# A nanobody on the helix and strand of a Nocardia stress protein

The surface this nanobody covers is made of a helix, a neighboring strand and nearby loops, with charged side chains surrounding a nonpolar patch of methionine, valine and proline. It belongs to an Asp23/Gls24 family envelope stress response protein from Nocardia.

Target sequence: MSAPAEAGGSAPVPSSSSILSADEFRGRTTVSERAVRRLAARAACEVDGVAASPEVSARVVGDTAVLRARVPIVYPMPVAAVTDACRDHLMRRTHELSGLVVPRVDIDVSELVNPVEAARSVR

Starting nanobody: QVQLQESGGGLVQAGGSLRLSCAASGSTISGDSVGWYRQAPGKQREFVAMSFGEDTIYAGSVKGRFTISRDNAKNTVYLQMNSLEPEDTAVYYCNVRRGNRDYWGQGTQVTVSA

Here is the predicted structure of the unmutated complex.
């Protein structure tokens, strides 16, 4: 007996990379939390002022996803403006990519990154 | 610091319409994400509609029947509910989100009879 709550009542496809286009992804009821995490983390990188490697967790119930993102922000960009933009972008962009409704995104700032010092430190 | 008061609920027959209002006080909400949630007896609170930036999103069960709107001059959020079904029966809650903070109203009862 499978546990349908996490995947909308269907077992997920085994884990080879199943990158579907937005149209193919739309209309399926089995969007995994792992797929949503990957989509959302990539989407967060699209936001001006978000530094590399944001981390996203997702909870998917039915057609709804709730996200929490730990987001490094480029210093000295305005933190509130960047986090507001990231929240809105993730609500919109994750829906576009996954078909799930994303009514809540919580943003935590994981660090402020100085690009001059970060460039010196990165191999 | 934002207080929310819903109104406009009531008893309506299936196929009918209601318009819910949510008056905000304490501060302006024009820059916030605003939304509606509902909770039927014995069920968890569920998302209905949200307006953020220039976008709106709706739960699949209400899309095409419900419309969220806001009037920033009146600091008020609306939910127009058309083609109501008995399954829409619930307490409806207004939500304002500012950053990671939620503000909630006390709710207004909507009852849809067959």
């Amino acid at each position: 007996m499978s546990a349908p709550a996490e995947a909308g009542g269907s077992a997920p496809v085994p884990s080879s990379s199943s990158i579907l286009s937005a149209d193919e992804f739309r209309g399926r009821t089995t969007v995994s939390e792992r797929a949503v995490r990957r989509l959302a983390a990539r989407a967060a990188c699209e936001v001006d002022g978000v530094a590399a490697s944001p981390e996203v967790s997702a909870r998917v119930v039915g057609d709804t996803a709730v996200l929490r993102a730990r987001v490094p922000i480029v210093y000295p960009m305005p933190v509130a403006a960047v986090t507001d933009a990231c929240r809105d972008h993730l609500m919109r962009r994750t829906h576009e990519l996954s078909g799930l409704v994303v009514p809540r995104v919580d943003i935590d700032v994981s660090e402020l990154v100085n690009p001059v010092e970060a460039a010196r430190s990165v191999r | 610091q934002v207080q929310l008061q819903e109104s406009g609920g009531g008893l309506v027959q299936a196929g009918g319409s209601l318009r819910l209002s949510c008056a905000a006080s304490g501060s302006t909400i024009s820059g916030d994400s605003v939304g509606w949630y509902r909770q039927a007896p014995g069920k968890q609170r569920e998302f209905v509609a949200m307006s953020f930036g220039e976008d709106t999103i709706y739960a699949g069960s209400v899309k095409g029947r419900f419309t969220i709107s806001r009037d920033n001059a009146k600091n008020t959020v609306y939910l127009q509910m058309n083609s109501l079904e008995p399954e829409d029966t619930a307490v409806y809650y207004c939500n304002v989100r500012r950053g990671n903070r939620d503000y909630w109203g006390q709710g207004t009862q909507v009852t849809v009879s067959a």

Nothing here was measured: the structures and binding effects are a prediction model's presumably sensible estimates. Residues are numbered sequentially along each chain, without an antibody numbering scheme. Each variant is compared with the parent sequence, meaning the best design so far.

## CDR3 and the target's strand

What does Asn100Ser do in the binder's CDR3 loop? It is predicted to weaken binding greatly. Asn100 hydrogen-bonds to the target's Arg87 and the backbone of its Ile107, rests against target Asp106, and bonds through its own backbone to target Arg104. Serine may be too short to span these partners, though the variant cannot be placed reliably enough to tell.

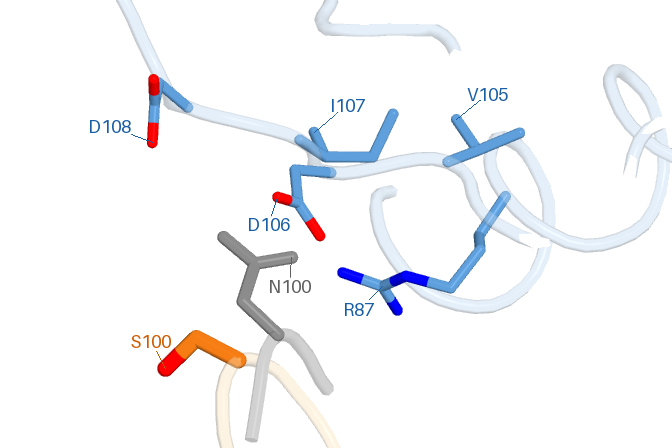
Asn100Ser overlaid on the parent's pose, with the old side chain gray, the new one orange, and target residues including Arg87, Asp106 and Ile107 blue. Dashes in these pictures mark polar contacts in a single prediction; the text counts only contacts that most of the models share.

How does Arg97Tyr fare in the same loop? It ranks worse. Arg97 hydrogen-bonds to the backbone of target Pro103 and lies against target Arg104, despite their shared charge. Tyrosine touches the target's Arg87, Met91, Arg104 and Val105 and hydrogen-bonds to its Val105 and Asp106. However, the backbone bond from binder Gly99 to target Arg87 disappears, so the new contacts may come at the expense of the loop's fit.

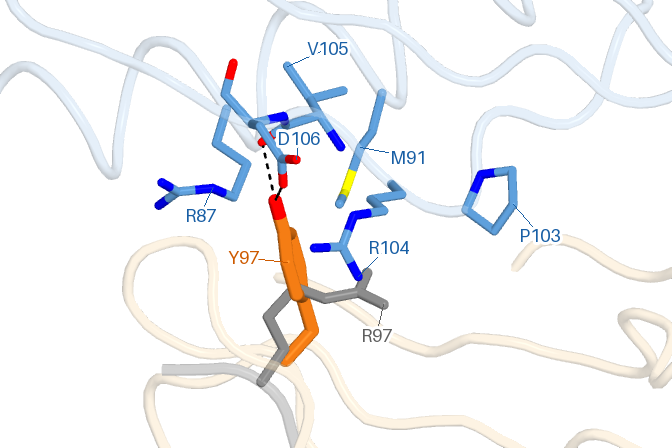
Arg97Tyr with target Arg87, Met91 and Pro103 through Asp106.

## CDR2 and the target's helix

What happens with Phe52His in CDR2? The modelled interface improves, and His52 joins the parent sequence. Phenylalanine lies against Asp88, Met91 and Arg92 on the target helix. Histidine keeps the Met91 contact and hydrogen-bonds to Asp88, suggesting that a polar ring better suits this partly charged surface. The backbone of binder Gly60 also gains a hydrogen bond to target Asp63.

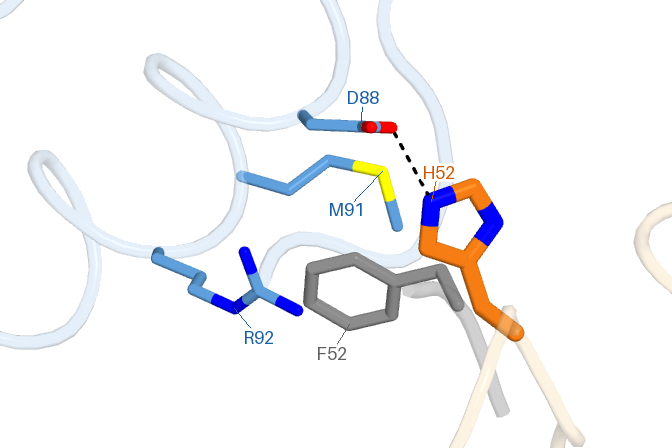
Phe52His with target Asp88, Met91 and Arg92.

And Met50Trp, also in CDR2? This mutation is computed to be highly unfavorable. Met50 nestles against the target's Met91 and Pro103, while the tryptophan variant has no dependable binding position. A flexible chain probably fits this nonpolar spot more easily than a broad, rigid ring.

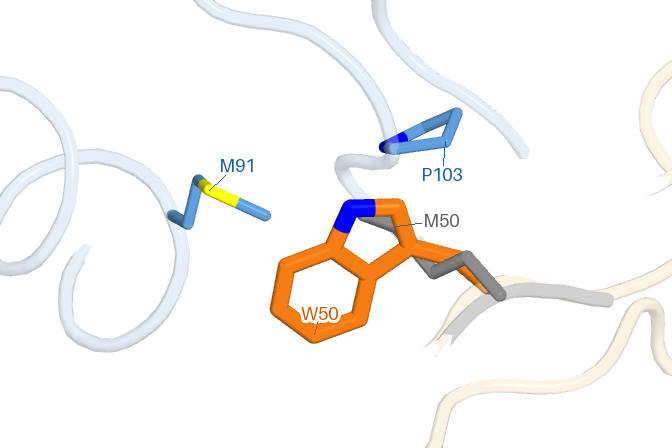
Met50Trp overlaid on the parent's pose, with target Met91 and Pro103.

What comes of Ile57Phe, farther along CDR2? It is predicted to strengthen binding and is carried forward with His52. Isoleucine contacts target Val101, and phenylalanine keeps that contact while reaching His95 on the target helix, plausibly covering more surface. Meanwhile, binder Arg97 trades its bond to the backbone of target Pro103 for a salt bridge with target Asp106, which may also contribute.

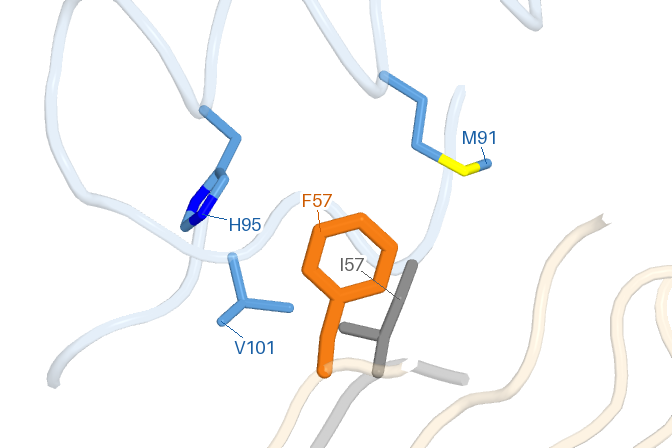
Ile57Phe with target Met91, His95 and Val101.

## The edges of the interface

Where does Ala59Asp, at the end of CDR2, leave the design? It ranks far worse. Alanine only grazes target Asp63, whereas aspartate finds no consistent partner and the nanobody shifts on the target. Repulsion between the two acidic side chains is a likely cause.

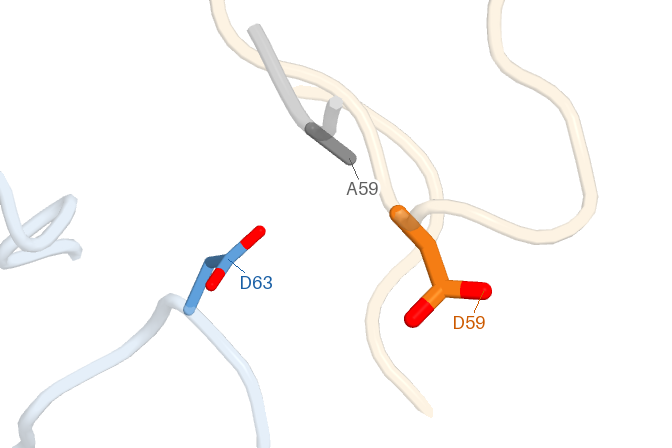
Ala59Asp with target Asp63.

What is the effect of Asp102Gln in CDR3? The modelled interface deteriorates sharply. Asp102 forms a salt bridge with target Arg104 in the starting design but only brushes it in the current parent sequence. With glutamine, the binder's placement becomes uncertain, suggesting that the negative charge matters even without close contact.

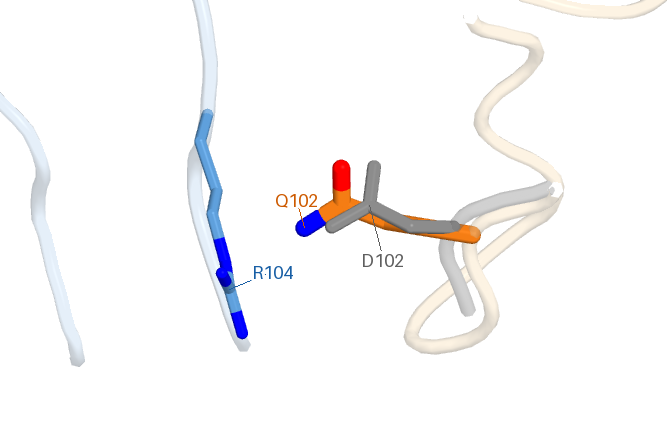
Asp102Gln overlaid on the parent's pose, with target Arg104.

How about reversing that charge with Asp102Arg? Binding is predicted to be much weaker. The light contact with target Arg104 gives way to a complex with no trustworthy arrangement. Another positive charge is plausibly unwelcome in a region already rich in arginines.

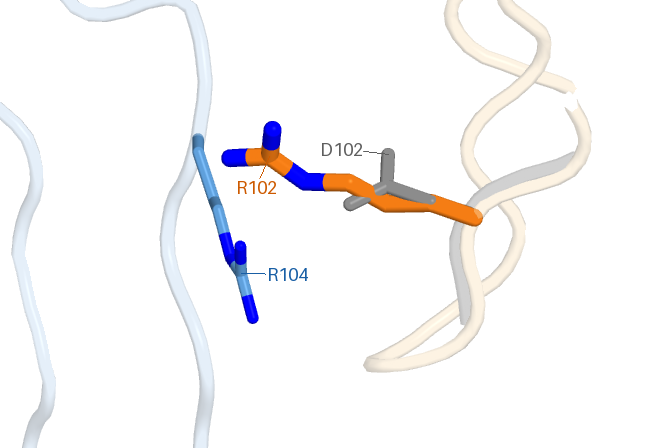
Asp102Arg overlaid on the parent's pose, with target Arg104.

Back in CDR2, what does Gly53Glu bring? It is computed to be strongly unfavorable. Gly53 just skims target Arg92, so glutamate might seem a natural salt-bridge partner, yet no convincing complex emerges. The long, charged side chain may fit poorly here or be repelled by target Asp88.

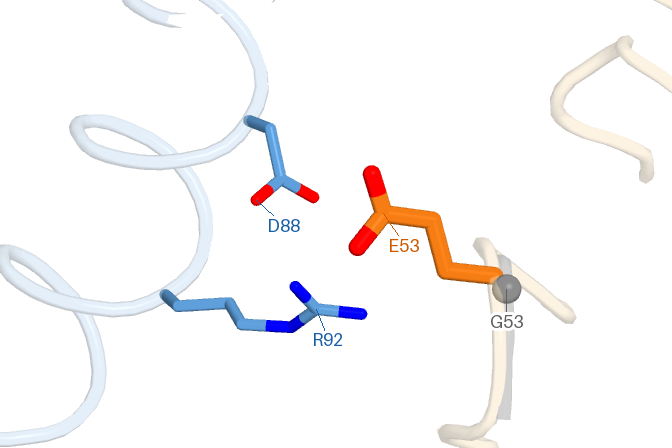
Gly53Glu overlaid on the parent's pose, with target Asp88 and Arg92.

How does Gly53Ser compare with the parent sequence? It ranks about the same, and glycine stays. A faint contact with target Arg92 is replaced by an equally faint one with target Asp88. The position seems to accept a small, neutral side chain without gaining from it.

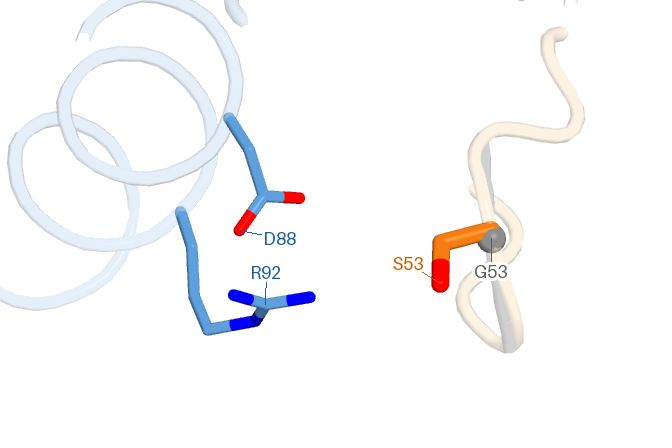
Gly53Ser with target Asp88 and Arg92, the parent overlaid on the variant's pose.

## Polar contacts along the strand and helix

What does an aromatic ring do in CDR3, as in Asn100Tyr? It is predicted to weaken binding severely. Asparagine links the target's Arg87 to the backbone of its Ile107, while the tyrosine variant has no clear docking position. The ring probably cannot reproduce the hydrogen-bond geometry of a compact amide.

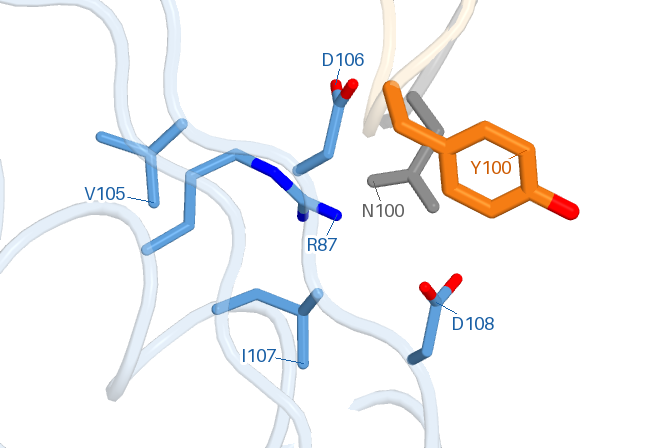
Asn100Tyr overlaid on the parent's pose, with target Arg87 and Val105 through Asp108.

What about Asn100Ile, which is closer in size? It ranks far below the parent sequence, again without a reliable placement. Isoleucine's side chain cannot make asparagine's hydrogen bonds to target Arg87 and Ile107, so similar size alone appears insufficient.

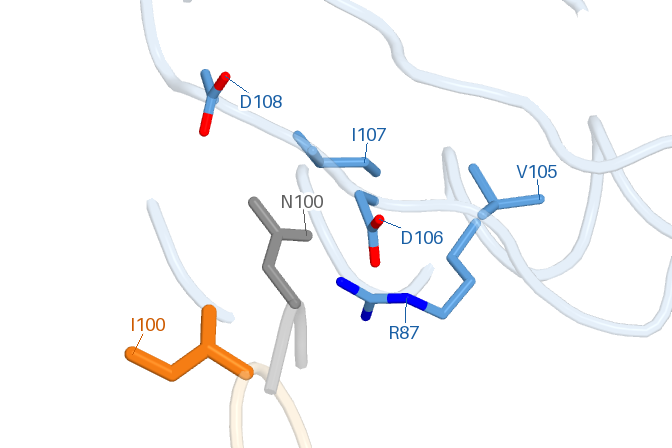
Asn100Ile with target Arg87 and Val105 through Asp108.

What follows when Arg97Gln removes a charge from CDR3? The modelled interface deteriorates badly. Arginine's salt bridge to target Asp106 is gone, and glutamine hardly reaches target Arg104. The nanobody moves, losing the contact between its Met50 and target Met91 and the bond between its Gly99 and target Arg87. Arg97 thus seems to help position the whole binder.

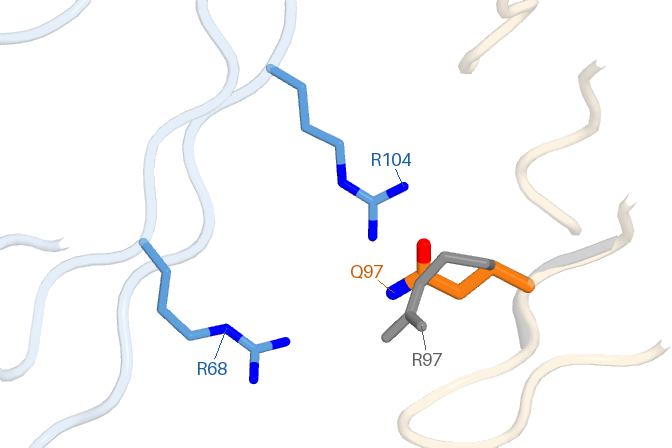
Arg97Gln with target Arg68 and Arg104, the parent overlaid on the variant's pose.

And Arg97Trp? This is computed to be very unfavorable. Tryptophan lies against the target's Arg87, Met91, Arg104 and Val105, but cannot form the salt bridge with its Asp106. As with tyrosine, broader contact apparently does not replace what the long, charged arginine provides.

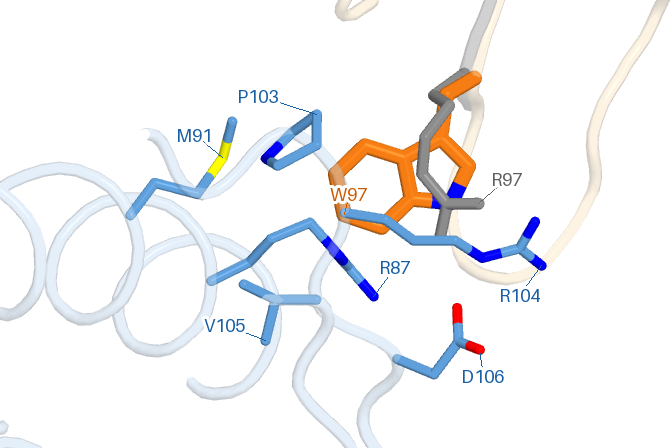
Arg97Trp with target Arg87, Met91 and Pro103 through Asp106.

How does the design respond to Asn100Glu? Predicted binding weakens greatly. Glutamate still touches target Asp106, but brings a like charge beside it and lacks asparagine's bonds to target Arg87 and Ile107. A new contact between binder His52 and target Asp88 does not appear to compensate.

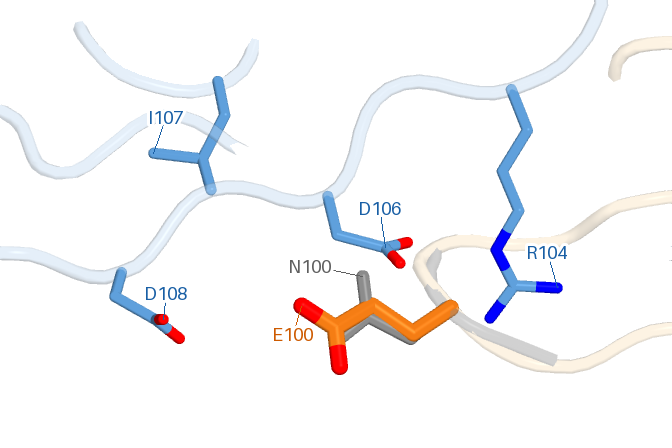
Asn100Glu with target Arg104 and Asp106 through Asp108, the parent overlaid on the variant's pose.

What does Asp55Lys change in CDR2? The variant ranks much worse. Aspartate forms a salt bridge with Arg92 on the target helix, whereas lysine makes no lasting contact with the target. The reversal removes an attraction and probably adds repulsion.

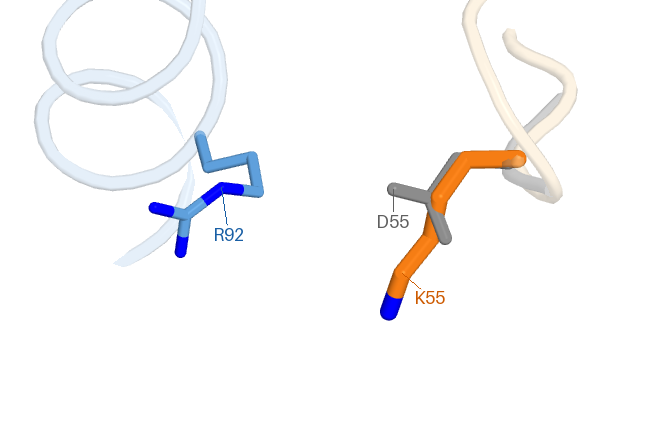
Asp55Lys with target Arg92.

What of a flexible side chain in CDR3, with Asn100Met? The modelled interface deteriorates steeply, leaving the binder's position unresolved. Methionine lacks the amide that bonds to target Arg87 and Ile107. Together with the other substitutions here, this points to a need for asparagine's particular reach and polarity.

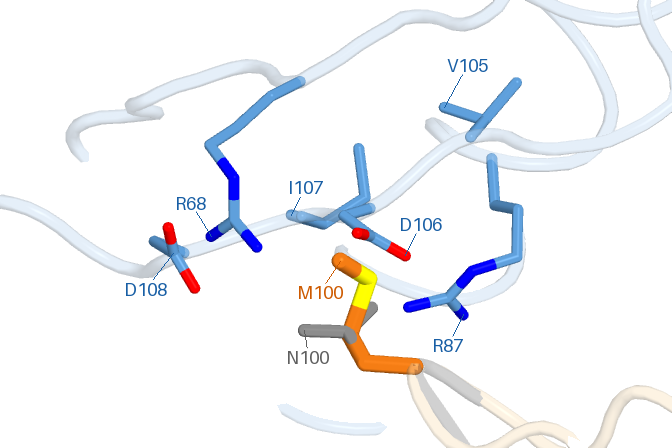
Asn100Met overlaid on the parent's pose, with target Arg68, Arg87 and Val105 through Asp108.

How does Asp102Trp fare in the same loop? It is computed to be deeply unfavorable. Aspartate's glancing contact with target Arg104 explains little, and the variant offers no credible structure to inspect. All the replacements tried here remove a negative charge, which may help offset the arginines nearby.

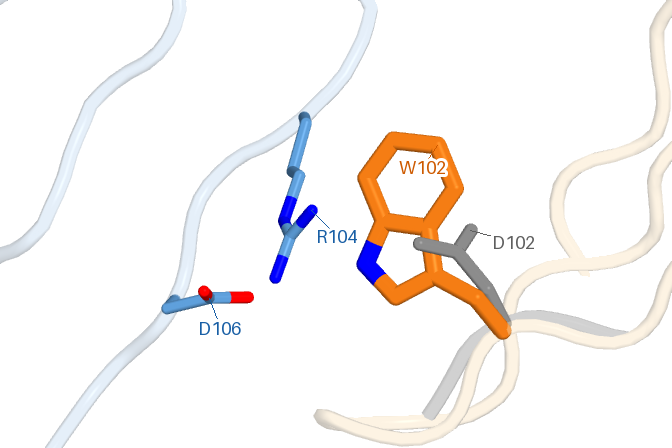
Asp102Trp overlaid on the parent's pose, with target Arg104 and Asp106.

## What this surface wants from a binder

The best design is Phe52His/Ile57Phe, which ranks far better than the starting nanobody and has a confidently predicted interface.

Final sequence: QVQLQESGGGLVQAGGSLRLSCAASGSTISGDSVGWYRQAPGKQREFVAMSHGEDTFYAGSVKGRFTISRDNAKNTVYLQMNSLEPEDTAVYYCNVRRGNRDYWGQGTQVTVSA

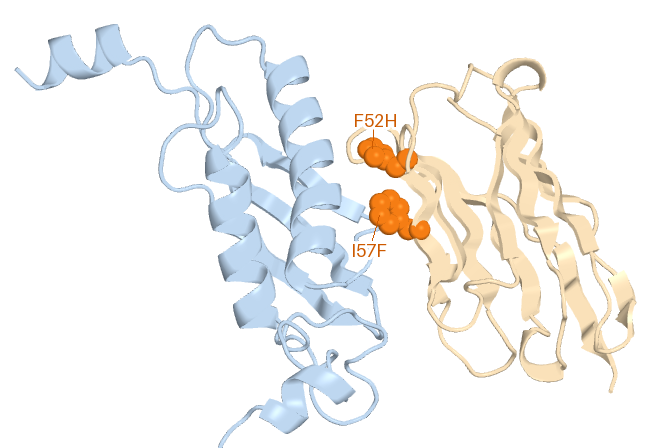
The final complex, with the target pale blue, the binder pale orange and the Phe52His/Ile57Phe side chains as orange spheres.

On the target's nonpolar patch, the predictions favor a flexible binder Met50 against Met91 and Pro103, and an aromatic binder Phe57 spanning Val101 and His95. The binder's framework Phe47, never varied, covers target Thr64, Val101 and Pro103. Along the helix, they favor polar partners: binder His52 for target Asp88, and an acidic binder Asp55 for target Arg92.

At the strand, the predictions favor leaving CDR3 as it is. Binder Arg97 pairs with target Asp106, the backbone of binder Gly99 bonds to target Arg87, and the amide of binder Asn100 bridges target Arg87 and the Ile107 backbone. At the binder's edges, they favor aspartate at 102, alanine over aspartate at 59, and glycine or serine at 53. The binder changes they argue against are a bulky ring at 50, a positive charge at 55, an added acid at 53 or 59, and trading the polar contacts of 97 and 100 for more nonpolar surface.